# Shaping a minibinder against a pyocin immunity protein

A tryptophan sits on a strand of the pyocin immunity protein, with lysines nearby and a proline-rich loop alongside. That surface was the target for this series of variants of a helical, 64-residue minibinder. Every structure and mutational effect here was computed, not measured.

Target sequence: MSAQTINGWIRNLGKRYEDLITERLIPNQPLQELYDGRDRLHLEPAWGLSLSFWAETKRLEALFITLIKSTPSTLEYRGELPKPLASTMTKSDIRSHFGVPVESGAPVKMPQPGGMTGGWDAYPLDPSTYPNTKLVCKYTSTFQVKALVFTLIDKNHD

Starting binder: GIMELYEEALKLHKEAKADQKGMDLILKVEDLWSTDDKSAKREARKMAKSLIKEFKEIIKRQNQ

Each design was built on the best one so far, called the parent, and compared with it.

## Design 1: S34D

S34D, in the loop between binder helices 2 and 3, was predicted to favor binding. The backbone hydrogen bond at this position moved from target W120 to K138, and binder W33 gained contact with target V108. A negative charge plausibly suited the nearby lysine. This became the parent.

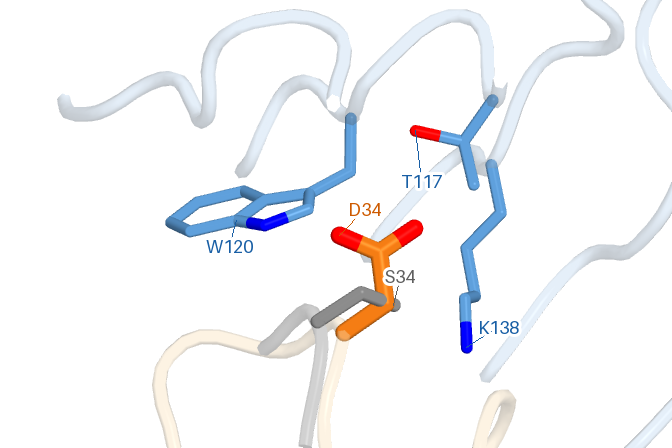
S34D beside target T117, W120 and K138, with the old side chain gray, the new one orange and target residues blue. In every panel, a dashed line is a polar contact in that particular model; some don't hold up in repeat predictions, and the text doesn't count them.

## Design 2: D34I

When D34I went into the binder, predicted affinity fell. The backbone hydrogen bond reverted to target W120, and binder L27 replaced L10 against target P113. Serine and isoleucine both trailed aspartate, suggesting that charge mattered here. D34 stayed.

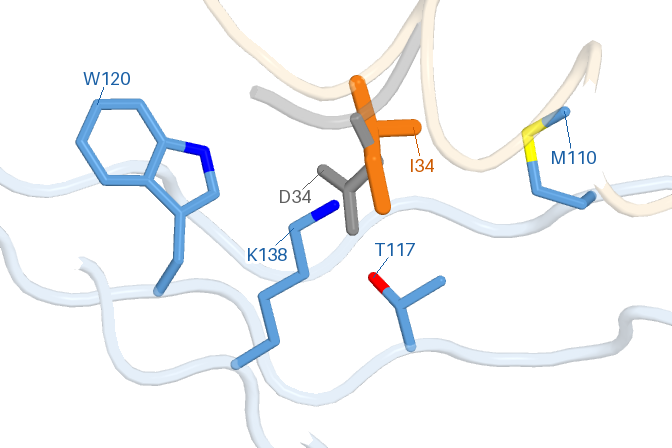
D34I with target M110, T117, W120 and K138.

## Design 3: D31H+T35S

With D31H+T35S in place, the modelled binder roughly matched the parent. On helix 2, histidine lost the salt bridge to target K138 but preserved the backbone hydrogen bond. Binder loop residue 35 only grazed target W120 either way. Neither mutation was kept.

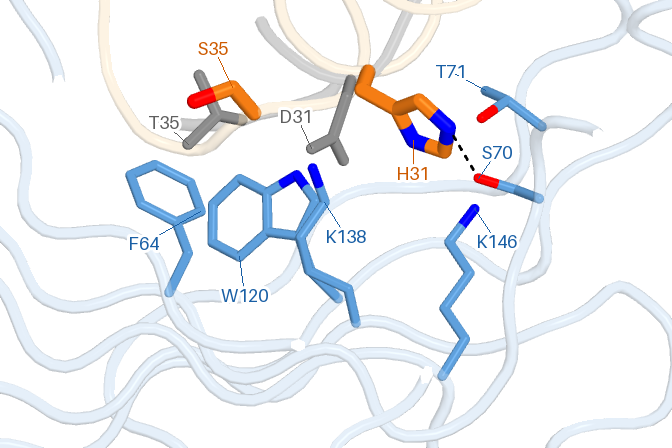
D31H+T35S near target F64, W120, K138 and K146.

## Design 4: D37L+S39A

The computed effect of D37L+S39A was severely detrimental. Binder loop residue D37 had formed salt bridges with target R40 and K155, while S39 on helix 3 hydrogen-bonded to that arginine. The mutant could not be placed reliably, so blaming those lost polar groups is an inference. The pair was dropped.

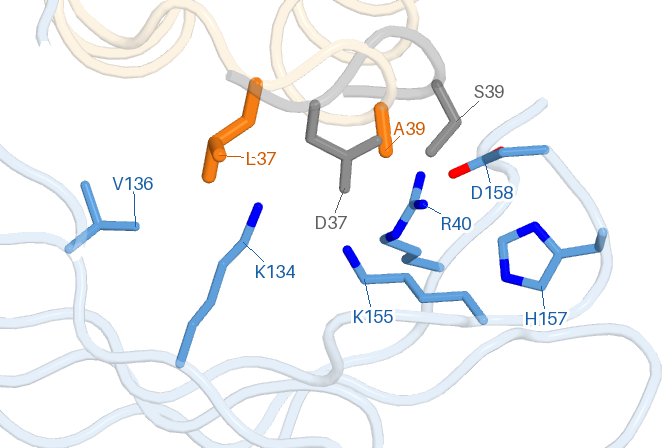
D37L+S39A with target R40, K134, K155 and D158.

## Design 5: D31E

D31E was evaluated next, and the prediction was neutral. The longer glutamate lay against target F64 and retained the backbone bond to K138, without the salt bridge. As with histidine, that charge pair looked dispensable. The parent stood.

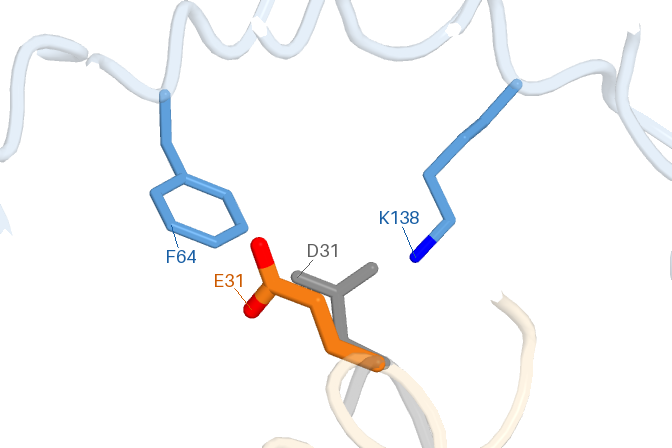
D31E beside target F64 and K138.

## Design 6: E30M+D36P

Adopting E30M+D36P was expected to tighten the hold on the target. Methionine on helix 2 offered target M110 a nonpolar partner. In the loop, proline gave up a salt bridge to target K134, but removed a negative charge near E103 and rested against W120 and V136. Binder Y6 also gained hydrogen bonds to the target backbone at P111 and G114. Better hydrophobic matching may explain the gain, though neither mutation was tested alone. Both entered the parent.

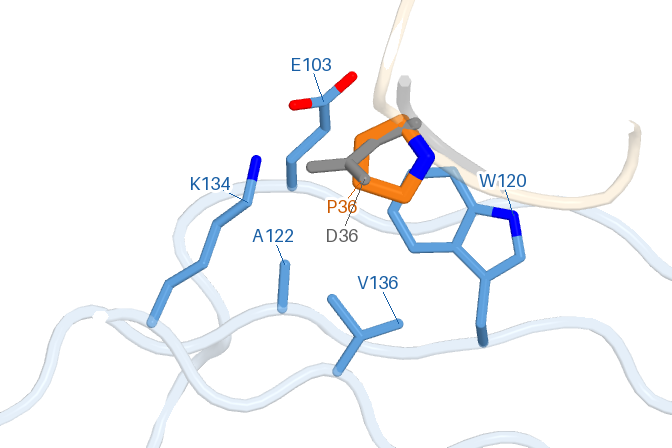
D36P with target E103, W120, K134 and V136.

## Design 7: R42M

R42M, on helix 3, had a neutral influence on predicted binding. Arginine had reached the backbone of target H157 and the carboxylate of D158; methionine found no lasting partner. These contacts with the target's tail apparently contributed little. The parent was retained.

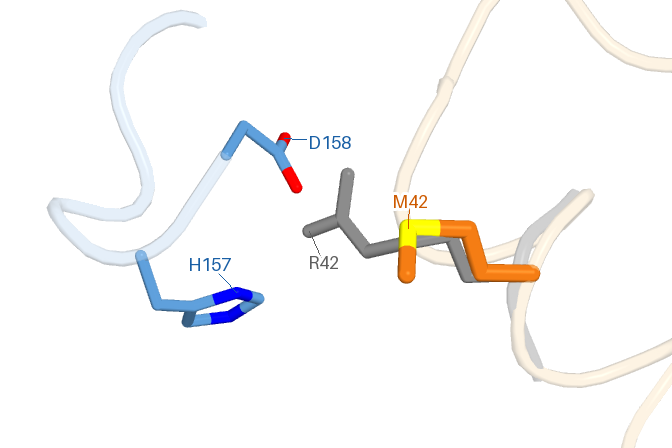
R42M near target H157 and D158.

## Design 8: A40F

When A40F was introduced, predicted affinity rose. Alanine on helix 3 had scarcely reached target R40, whereas phenylalanine lay against R40, F64 and K155. The ring probably filled space between an aromatic neighbor and the aliphatic stems of the basic side chains. Binder T35 also gained a hydrogen bond to target K138, and binder R42 a salt bridge to target D39. A40F was carried forward.

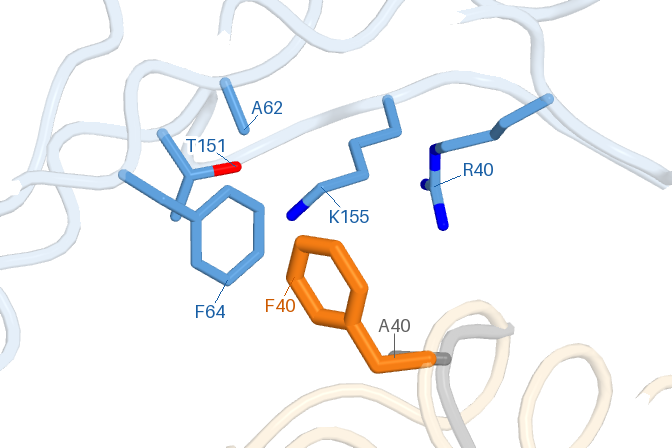
A40F among target R40, F64 and K155.

## Design 9: T35S

Carrying T35S alone, the binder was predicted to perform about as well as the parent. Serine lost the hydrogen bond to target K138, while binder R42 regained its salt bridge to target D158. The lost bond was presumably minor or compensated. Threonine stayed.

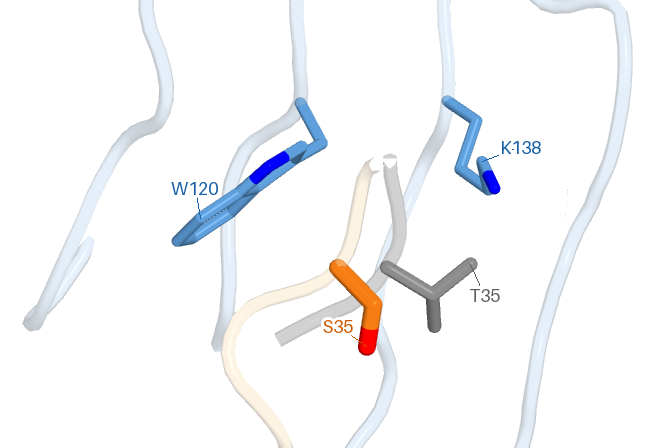
T35S beside target W120 and K138.

## Design 10: F40L+M47I

The effect of F40L+M47I on modelled binding was detrimental. Leucine still touched target R40 and F64 but no longer reached K155. Farther along helix 3, isoleucine lost methionine's contact with target Y35, and binder S50 lost its bond to the backbone of target D36. Thinner packing at either mutated position could be responsible. Both mutations were discarded.

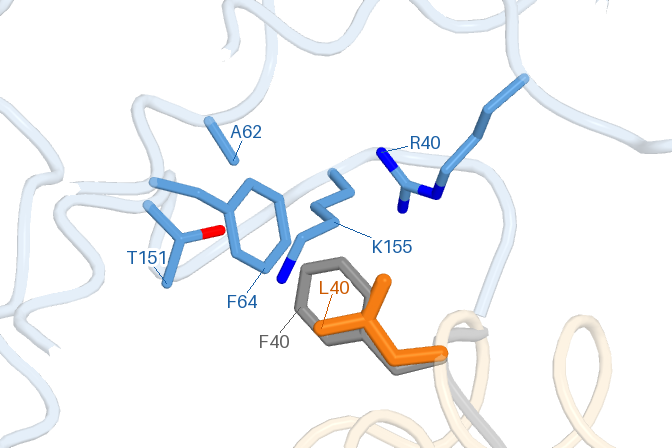
F40L among target R40, F64 and K155.

## Design 11: P36V+S39Y

For P36V+S39Y, the computed verdict was strongly unfavorable. Valine kept contact with target W120 but traded V136 for E103. Tyrosine abandoned serine's hydrogen bond to target R40 and reached toward K155, H157 and D158. These new contacts seemingly could not replace the old arrangement, and the parent remained.

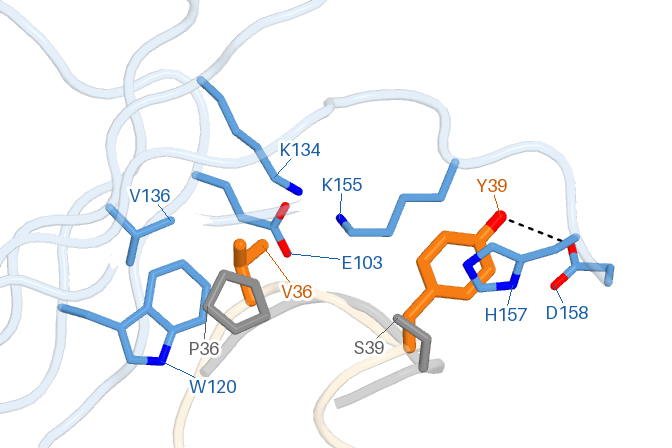
P36V+S39Y with target E103, W120, K155, H157 and D158.

## Design 12: M3W

With M3W, the target was expected to be held about equally tightly. Methionine on helix 1 had skimmed the target loop from V108 to P111; tryptophan settled against V108, M110 and P111. The contacts do not explain why fuller packing brought no gain. M3W was not kept.

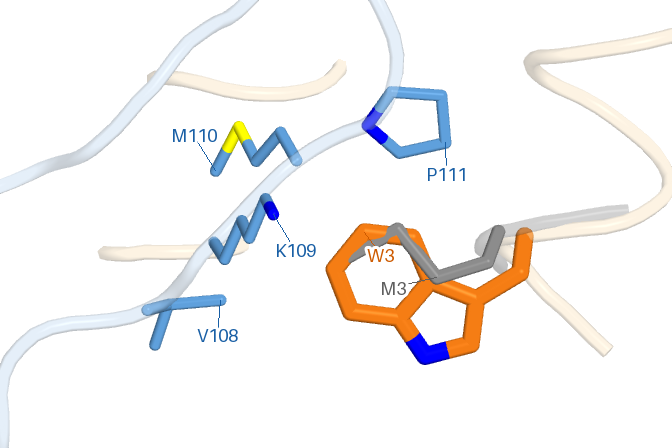
M3W beside target V108, K109, M110 and P111.

## Design 13: P36V+D37P

P36V+D37P, within the binder loop, was predicted to strongly disfavor binding. Valine touched target W120, K134 and V136, but proline could not reproduce aspartate's salt bridges to K134 and K155. Binder F40 also lost contact with target K155. Lost charge pairing or altered loop geometry could account for the drop. The pair was rejected.

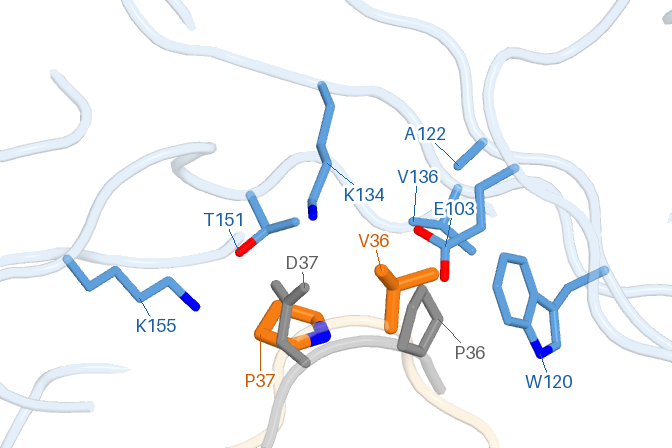
P36V+D37P with target W120, K134, V136 and K155.

## Design 14: Q20H

When Q20H was put into helix 2, predicted affinity held. Glutamine had only brushed target T71, P72 and S73, and histidine made no persistent contact, consistent with a peripheral position. The parent was unchanged.

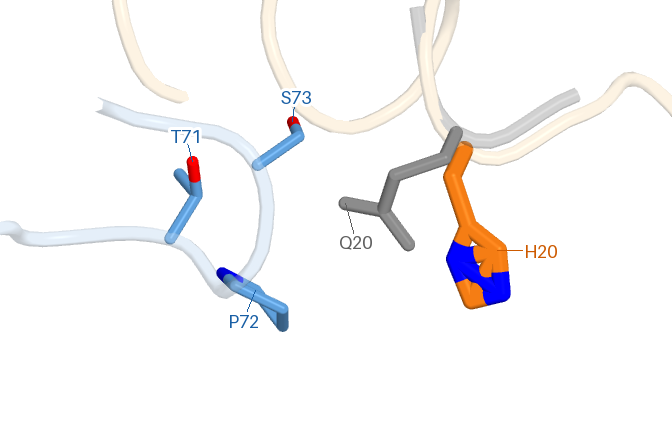
Q20H near target T71, P72 and S73.

## Design 15: S50H

With S50H on helix 3, the modelled binder stayed about level with the parent. Histidine maintained packing against target Y35 but lost the hydrogen bond to the backbone of target D36, which therefore seemed expendable. Serine was retained.

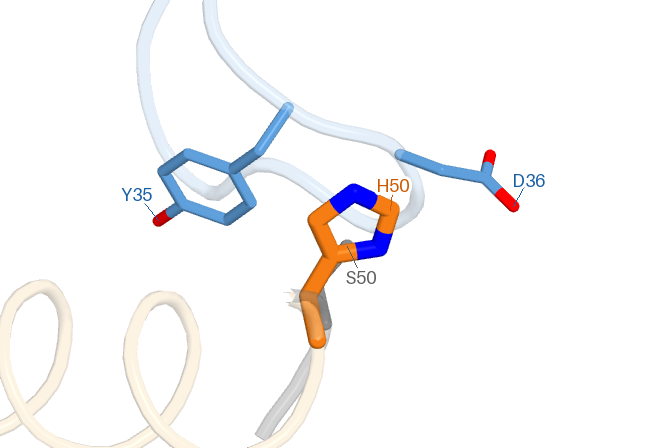
S50H beside target Y35 and D36.

## Design 16: P36F+D37Y

The predicted effect of P36F+D37Y was highly detrimental. The rings spread across target residues including W120, K134 and V136, and tyrosine hydrogen-bonded to K134, but the salt bridges to K134 and K155 vanished. Binder D34 lost its bonds to target T117 and K138, and binder F40 lost target K155. The added bulk probably displaced the loop. Neither mutation was kept.

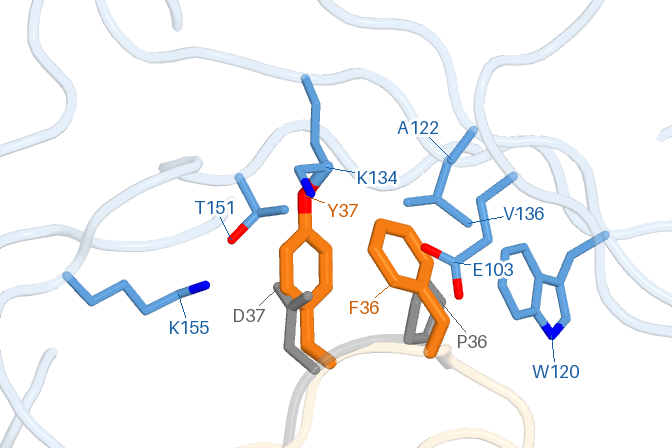
P36F+D37Y with target W120, K134, V136, T151 and K155.

## What this target wants

The best was design 8, carrying S34D+E30M+D36P+A40F. It was predicted to bind far better than the start, with a confidently modelled interface.

Final binder: GIMELYEEALKLHKEAKADQKGMDLILKVMDLWDTPDKSFKREARKMAKSLIKEFKEIIKRQNQ

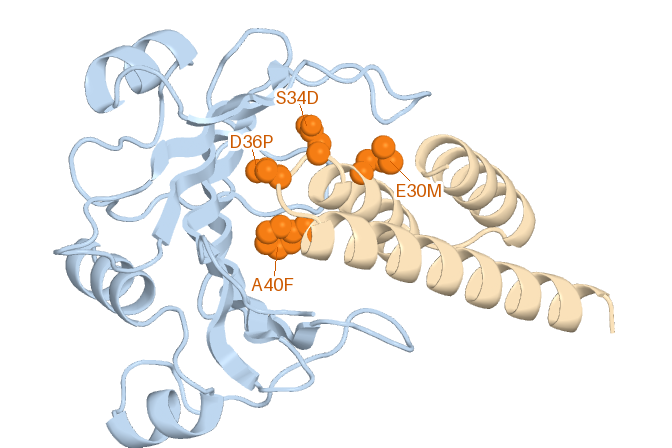
The final complex, with the target pale blue, the binder pale orange and side chains that differ from the start as orange spheres.

The predictions favor a compact, acidic binder loop: aspartate at 34 by target T117 and K138, proline at 36 against W120 and V136, and aspartate at 37 pairing with K134 and K155. On helix 3, they favor serine at 39 bonding to target R40, phenylalanine at 40 against R40, F64 and K155, and methionine at 47 on Y35. Methionine at 30 meets target M110. The preferences at binder positions 30, 36, 37, 39 and 47 rest on paired mutations and are less certain.

Substitutions at binder positions 3, 20, 31, 35, 42 and 50 made little predicted difference. The predictions argue against removing the charge at 34, thinning the packing at 40 and 47 and, above all, paired replacements among 36, 37 and 39, even when larger side chains touch more of the target.